Interviewer: The target is terminase: MAGFLEYPEFDWERPLVVQKKYVKSRDDLRIKLIRILQERKKYEEPFKDLVEQYISLWETSQLLRQDIKLNGIRIDGKKNDSVSLQVNVNKQMMVMLEKLGIEAKELKSEDGEDI

The starting nanobody, numbered sequentially along its chain, is: QWQLVESGGGLVQAGGSLRLSCTASGFTSIIVFLGWYRQTAGNEREWVALIAPVGVADYADSVKGRFTISRDNAKNTVYLQMNSLKPEDTAVYYCTAKSFPLASGSIERYWGQGTPVTVSS

The predicted pose of the binder on its target:
Amino acid sequence: MAGFLEYPEFDWERPLVVQKKYVKSRDDLRIKLIRILQERKKYEEPFKDLVEQYISLWETSQLLRQDIKLNGIRIDGKKNDSVSLQVNVNKQMMVMLEKLGIEAKELKSEDGEDI
Amino acid sequence: QWQLVESGGGLVQAGGSLRLSCTASGFTSIIVFLGWYRQTAGNEREWVALIAPVGVADYADSVKGRFTISRDNAKNTVYLQMNSLKPEDTAVYYCTAKSFPLASGSIERYWGQGTPVTVSS
Repeated sequence: MAGFLEYPEFDWERPLVVQKKYVKSRDDLRIKLIRILQERKKYEEPFKDLVEQYISLWETSQLLRQDIKLNGIRIDGKKNDSVSLQVNVNKQMMVMLEKLGIEAKELKSEDGEDI
Repeated sequence: QWQLVESGGGLVQAGGSLRLSCTASGFTSIIVFLGWYRQTAGNEREWVALIAPVGVADYADSVKGRFTISRDNAKNTVYLQMNSLKPEDTAVYYCTAKSFPLASGSIERYWGQGTPVTVSS
């Protein structure tokens, strides 16, 4: 669990993009990343692009979570291939944070919850 | 109407290369990933490679280092570059997608028609 972000729970039976909680979570994460970079006087290219790449990875991770929640980790006795891709997406998210110079603990909310 | 259209299959000698293509069209939904499975006679379909829209990919162990999946988002096309082909790579290769239809609450899997690949020794 060390190094992985804990994500909010969404309504897994509805499209994510229509849910206020999902949109708020995504936008809050973007704002937090931007704020950290601005405080470090780094919010410029290439870091602006890296922020948007991280958000895209986050969105992909949530869609893969949705598939796993709805269809399970196994389908017809075989591993759901979304599980394998989820692992790689999460790894790339950590690589992206490293490129941004941001530690996962810096993304925790003021009440101690991960974004 | 959605379509997944494969091409690029054929006959090739061992050690050779092929490039498969798959074009996705008519999806009114968010494509979660695109990829390739393969099937030999009498066996179940076997995972080969997957790629998310953001470019993150994963591969079956049997093809790592030899196969490369890539995508062209402008053309909604995914490619499978198959190098150092072996006779055991002989199979029908199926393009596959997982997509979230905007009108439903579930992610569903879609399959193309298949493109045969034969690797002769």

Designer: All structures and binding outcomes here are computed predictions, not measurements.

Interviewer: What does A52F in the binder's CDR2 do?

Designer: It is predicted to diminish binding sharply. The alanine only grazes target T60 and L85, and with phenylalanine the binder cannot be placed reliably. There is probably too little room for a ring.

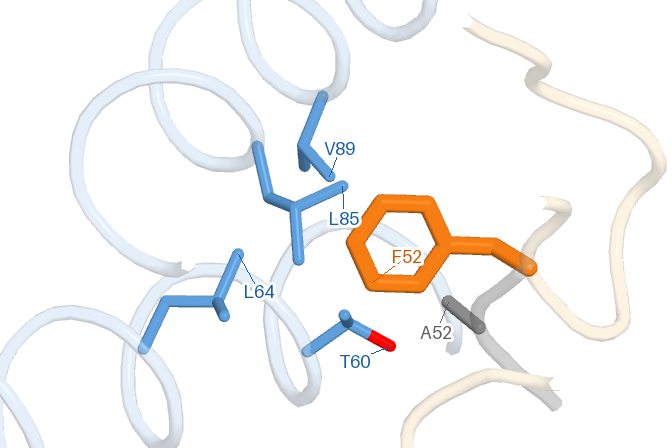
A52F near target T60, L64, L85 and V89, with the old side chain gray, the new one orange and target residues blue. Only one of the repeated predictions is pictured each time, with dashes for its possible hydrogen bonds; a bond that most other predictions lack is treated as absent in the text.

Interviewer: What about S104Q with G105D, in CDR3?

Designer: Predicted binding is about the same, so the baseline stays. Position 104 loses its faint contact with target P15, while 105 still skims target E13 and L70. Both seem peripheral enough to accept these polar side chains.

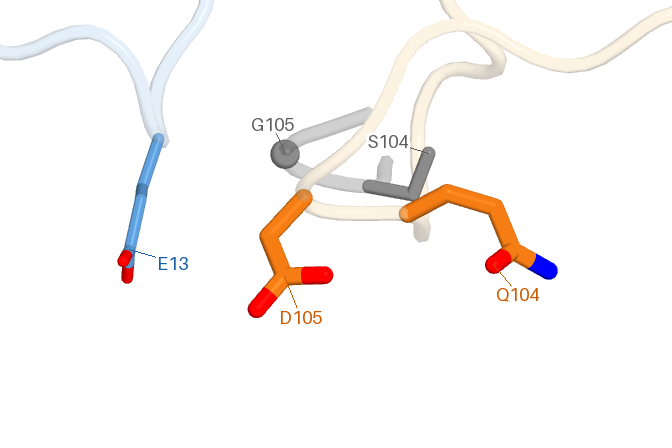
S104Q and G105D with target E13.

Interviewer: And K98Q, in the same loop?

Designer: That is expected to diminish binding greatly. The lysine forms salt bridges with target D67 and D81 and hydrogen bonds with N80 and S82. Glutamine yields no dependable pose, suggesting that this acidic patch needs a positive charge.

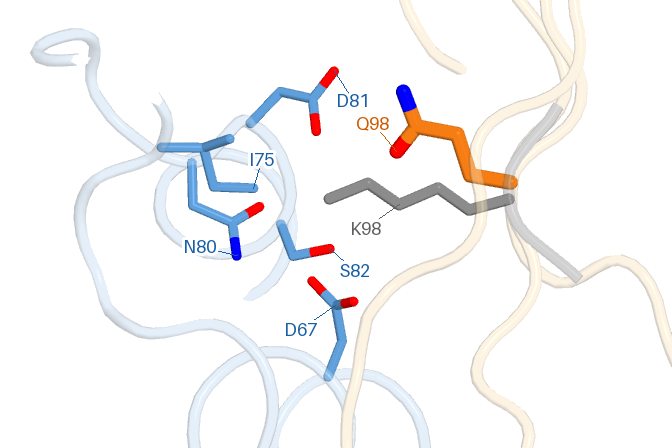
K98Q laid onto the baseline's pose, with target D67, N80, D81 and S82.

Interviewer: How does F100Y in CDR3 fare?

Designer: It is predicted to boost binding and becomes the baseline. Phenylalanine rests against target R14, P15 and Q66. Tyrosine lies against P15, L63 and Q66, and hydrogen bonds to Q66 and the backbone of R14 and L16. Its hydroxyl plausibly helps by reaching these polar groups.

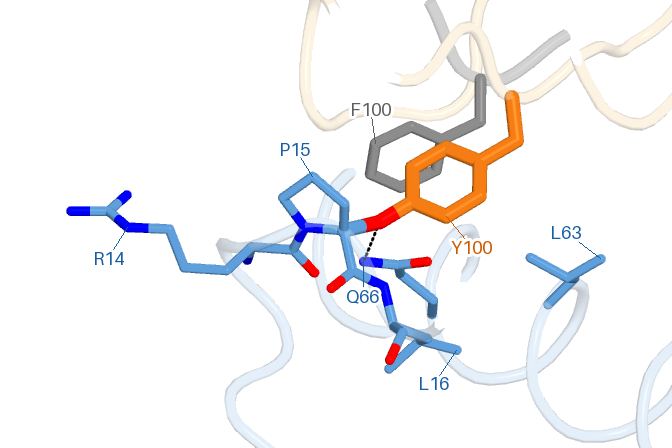
F100Y among target R14, P15, L16, L63 and Q66.

Interviewer: What happens with V32N in CDR1?

Designer: Modelled binding holds level, and the change is not kept. Valine touches target L63 and L64, asparagine only L63. Binder Y100 also trades some contacts for another, so gains and losses may offset each other.

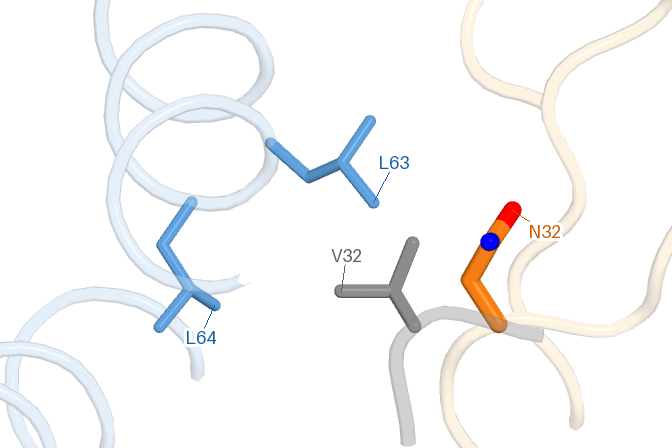
V32N beside target L63 and L64.

Interviewer: And V32L?

Designer: Again the prediction is essentially unchanged, and valine stays. Leucine meets the same target residues, L63 and L64. The position appears to tolerate both a polar side chain and a larger hydrophobic one.

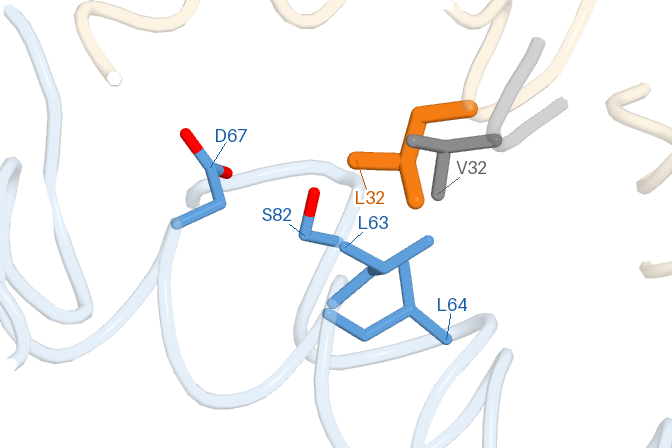
V32L with target L63, L64, D67 and S82.

Interviewer: What about F33M in CDR1 together with G105T?

Designer: The pair is predicted to diminish binding substantially. Methionine keeps the ring's contacts with target D81 and L85 but loses L64. Threonine settles against target E13, and binder W47 leaves target S84. Losing aromatic cover over the leucines may matter, but neither change is isolated.

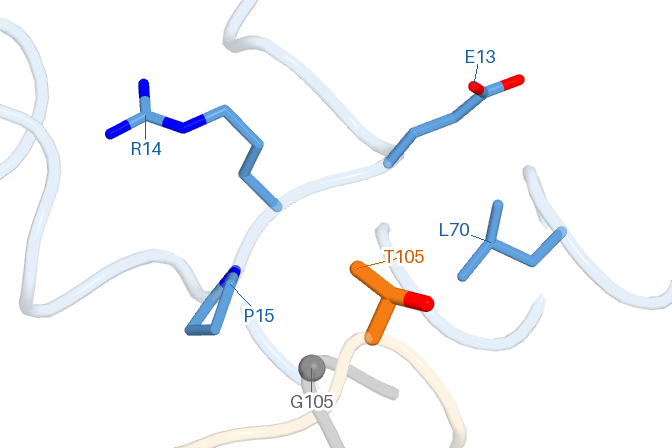
G105T near target E13, R14, P15 and L70.

Interviewer: What does L50K do in CDR2?

Designer: Computed binding diminishes steeply. Leucine sits against target D81, and although lysine could in principle pair with that acid, no reliable pose emerges. Binder K98 is already paired with D81, so another charge may be hard to bury there.

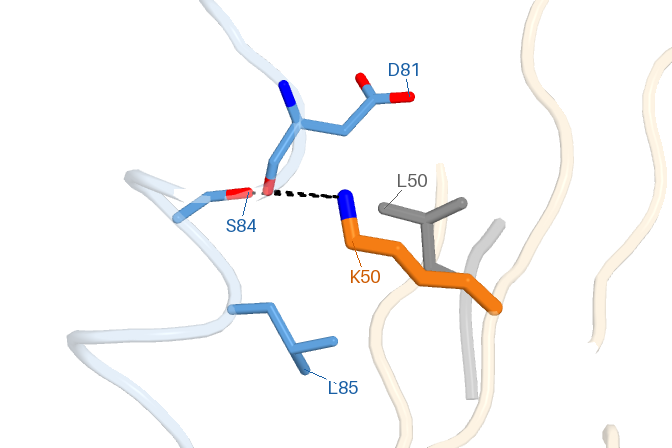
L50K with target D81, S84 and L85.

Interviewer: And V56L in CDR2, combined with G105I?

Designer: This design is expected to diminish binding markedly. Valine fits against target N88, V89 and Q92. Leucine loses V89, and the backbone hydrogen bonds from binder A57 to target N88 and binder R45 to target K78 disappear. Isoleucine does lean on target R14, P15 and L70, but the added bulk at either site may shift the binder.

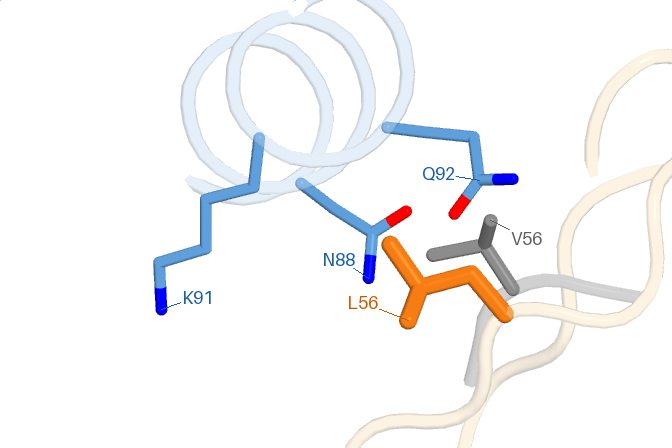
V56L with target N88, K91 and Q92, the old binder laid onto the new pose.

Interviewer: How does K98R compare with the baseline?

Designer: It greatly diminishes predicted binding. Arginine keeps the salt bridges to target D67 and D81 but lacks lysine's hydrogen bonds to N80 and S82. Charge alone seems insufficient, and lysine's compact tip probably fits better.

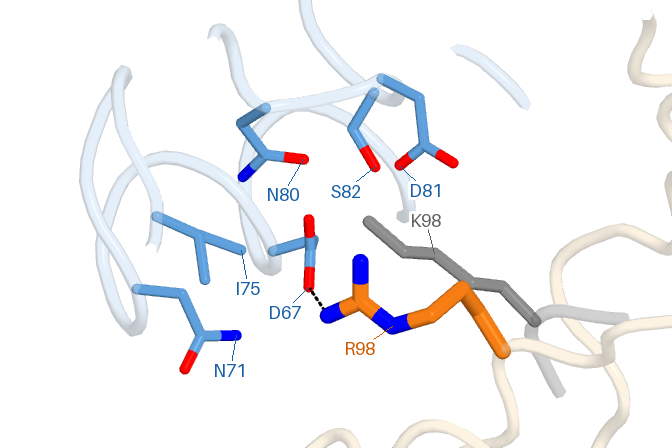
K98R among target D67, N71, N80, D81 and S82.

Interviewer: What about G105M alone?

Designer: It is predicted to diminish binding. Methionine merely brushes target E13 and L70, much as glycine brushes its neighbours, while binder R45 and W47 lose their contacts with target K78 and S84. The local contacts do not explain the result.

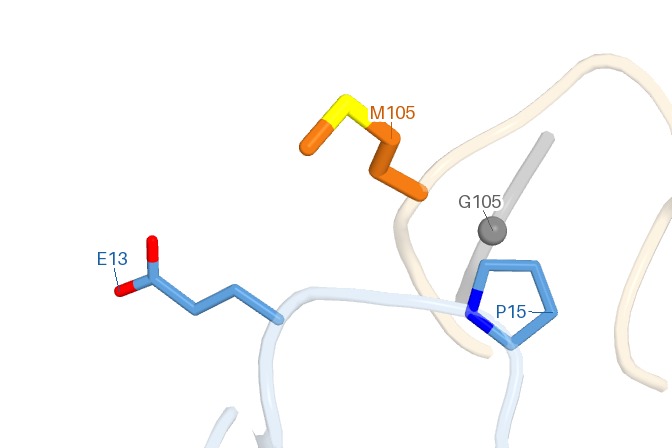
G105M near target E13 and P15.

Interviewer: And D58Q in CDR2?

Designer: Modelled binding is strongly diminished. Aspartate lies against target N88, whereas glutamine hydrogen bonds to it and reaches S84. Binder R45, however, loses its backbone bond to target K78. Accommodating the longer side chain may cost more than its contacts return.

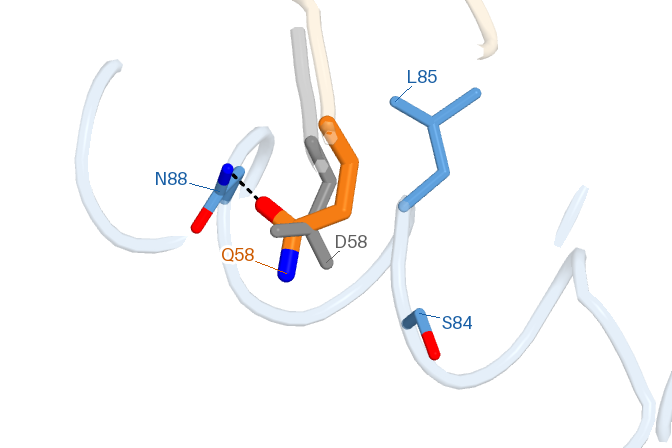
D58Q beside target S84, L85 and N88.

Interviewer: What comes of L50R?

Designer: It is expected to diminish binding severely. Where leucine rests on target D81, arginine leaves the binder without a trustworthy placement. Together with L50K, this suggests that long, positive side chains do not suit the site.

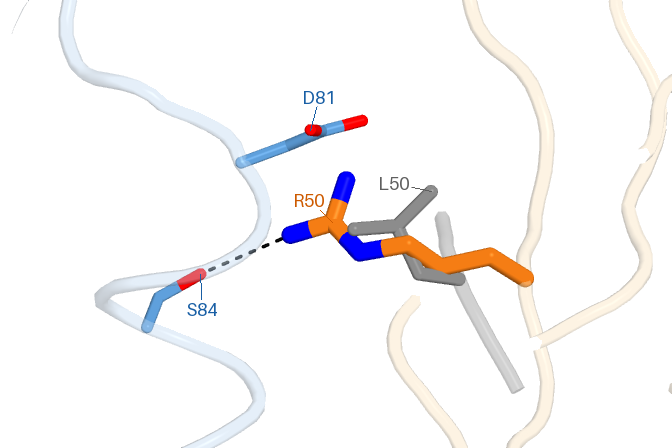
L50R with target D81 and S84.

Interviewer: And D58G?

Designer: That boosts predicted binding and joins F100Y in the baseline. Glycine gives up aspartate's packing on target N88 and only skims L85 and N88. No new bond explains the gain. Removing bulk or charge may let CDR2 sit more easily against the helix, which would also fit the glutamine result.

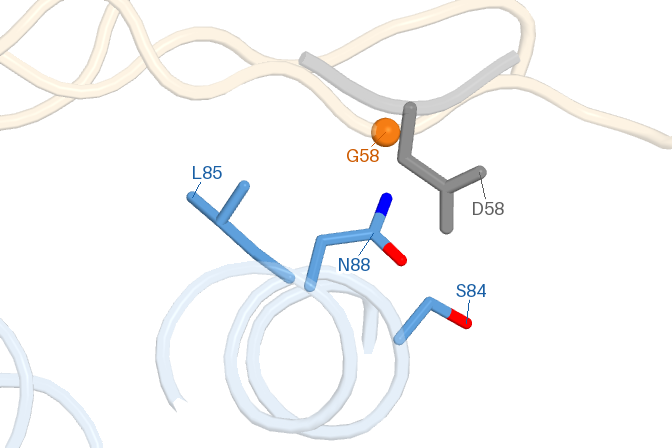
D58G beside target S84, L85 and N88.

Interviewer: What about K98Q with L102I, both in CDR3?

Designer: Together they are predicted to diminish binding heavily, and no pose is dependable. Binder L102 hardly touches target P15, while K98 bridges target D67 and D81. Since K98Q alone behaves similarly, losing lysine is the likely cause.

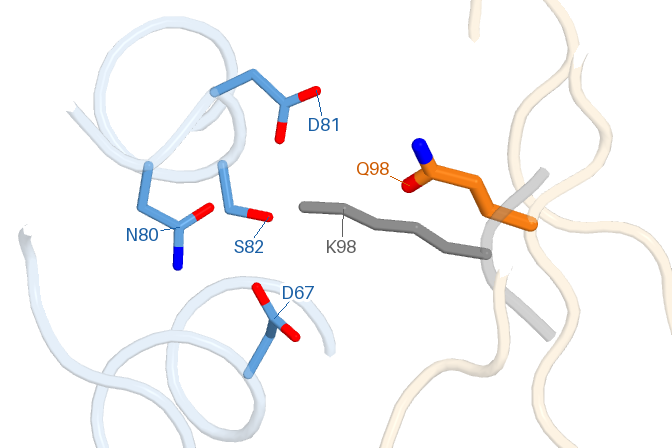
K98Q with target D67, N80, D81 and S82.

Interviewer: How does Y100F with L102V do?

Designer: The pair is predicted to boost binding and becomes the baseline. Phenylalanine gives up tyrosine's hydrogen bonds to target L16 and Q66 and nestles against L63 and D67. Valine lightly touches target V17 and V18 as well as P15, and binder I107 gains contact with target Q66. Tyrosine is favored in the earlier background, so the preferred ring may depend on its surroundings. Neither change can take the credit alone.

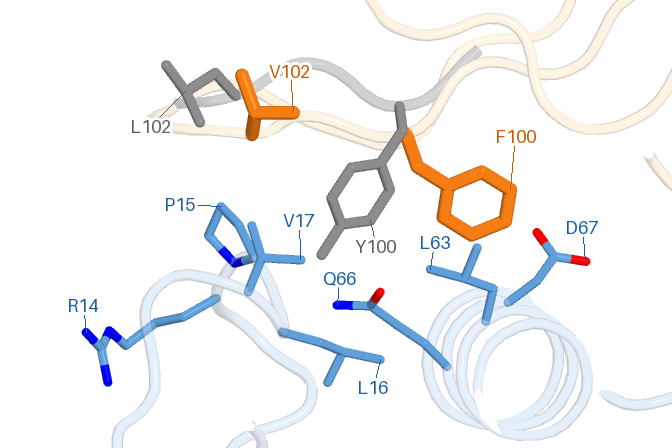
Y100F and L102V with target P15, L16, V17, L63, Q66 and D67.

Interviewer: What does K98R do on this baseline?

Designer: It diminishes computed binding. Arginine retains the salt bridge to target D81 and the hydrogen bond to S82, but loses D67. Binder R109 picks up a salt bridge to that acid, apparently without making up the difference.

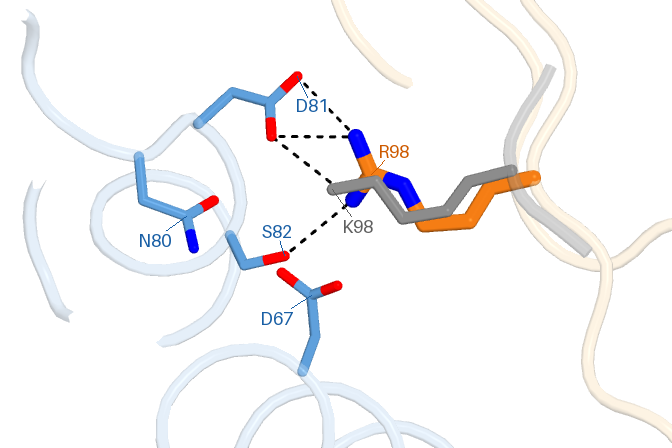
K98R with target D67, N80, D81 and S82.

Interviewer: And L50I?

Designer: Predicted binding stays about level, so leucine remains. Both isomers lie against target D81 and L85, consistent with a site that suits a medium-sized hydrophobic side chain.

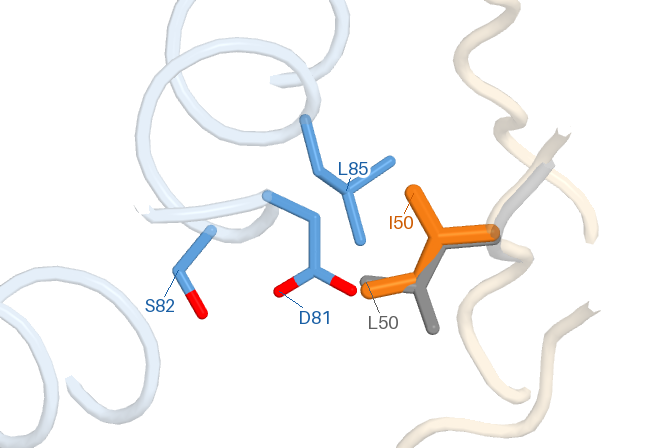
L50I near target D81, S82 and L85.

Interviewer: Which design ranks highest overall?

Designer: The one carrying D58G and L102V, with position 100 back at phenylalanine. It is predicted to boost binding greatly over the start, with a confidently modelled interface. Its sequence is: QWQLVESGGGLVQAGGSLRLSCTASGFTSIIVFLGWYRQTAGNEREWVALIAPVGVAGYADSVKGRFTISRDNAKNTVYLQMNSLKPEDTAVYYCTAKSFPVASGSIERYWGQGTPVTVSS

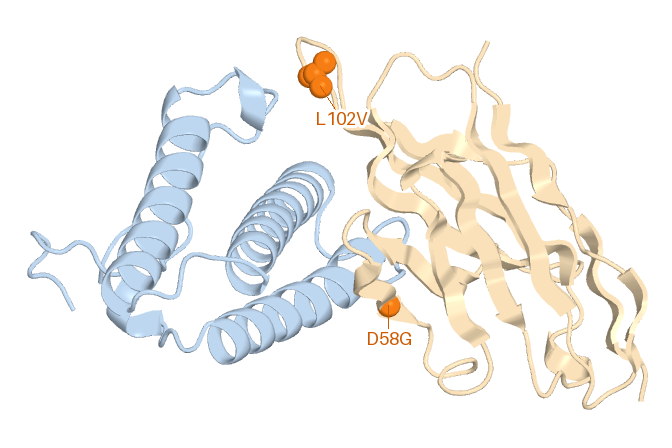
The whole final complex, with the target pale blue, the binder pale orange and side chains that differ from the start as orange spheres.

Interviewer: What does this target want from a binder?

Designer: The predictions most clearly favor lysine at binder position 98, bridging target D67 and D81 and hydrogen bonding to S82. Binder Y37 and R109 also engage target D81, and binder E44 and R45 hold target K78, though no design varies those four.

Around that polar centre, the predictions favor hydrophobic packing on the helices: leucine or isoleucine at binder position 50, and an aromatic ring at 100, phenylalanine when paired with V102. Binder F33 covers target L63, L64 and L85, and V56 meets target N88, V89 and Q92. Both look worth keeping, although the evidence comes from paired changes. Small residues are favored at 52 and 58, alanine and glycine respectively, while 32 is tolerant.

The changes to avoid, as modelled, are glutamine or arginine at 98, a positive charge at 50, a bulky ring at 52, glutamine at 58 and methionine at 105.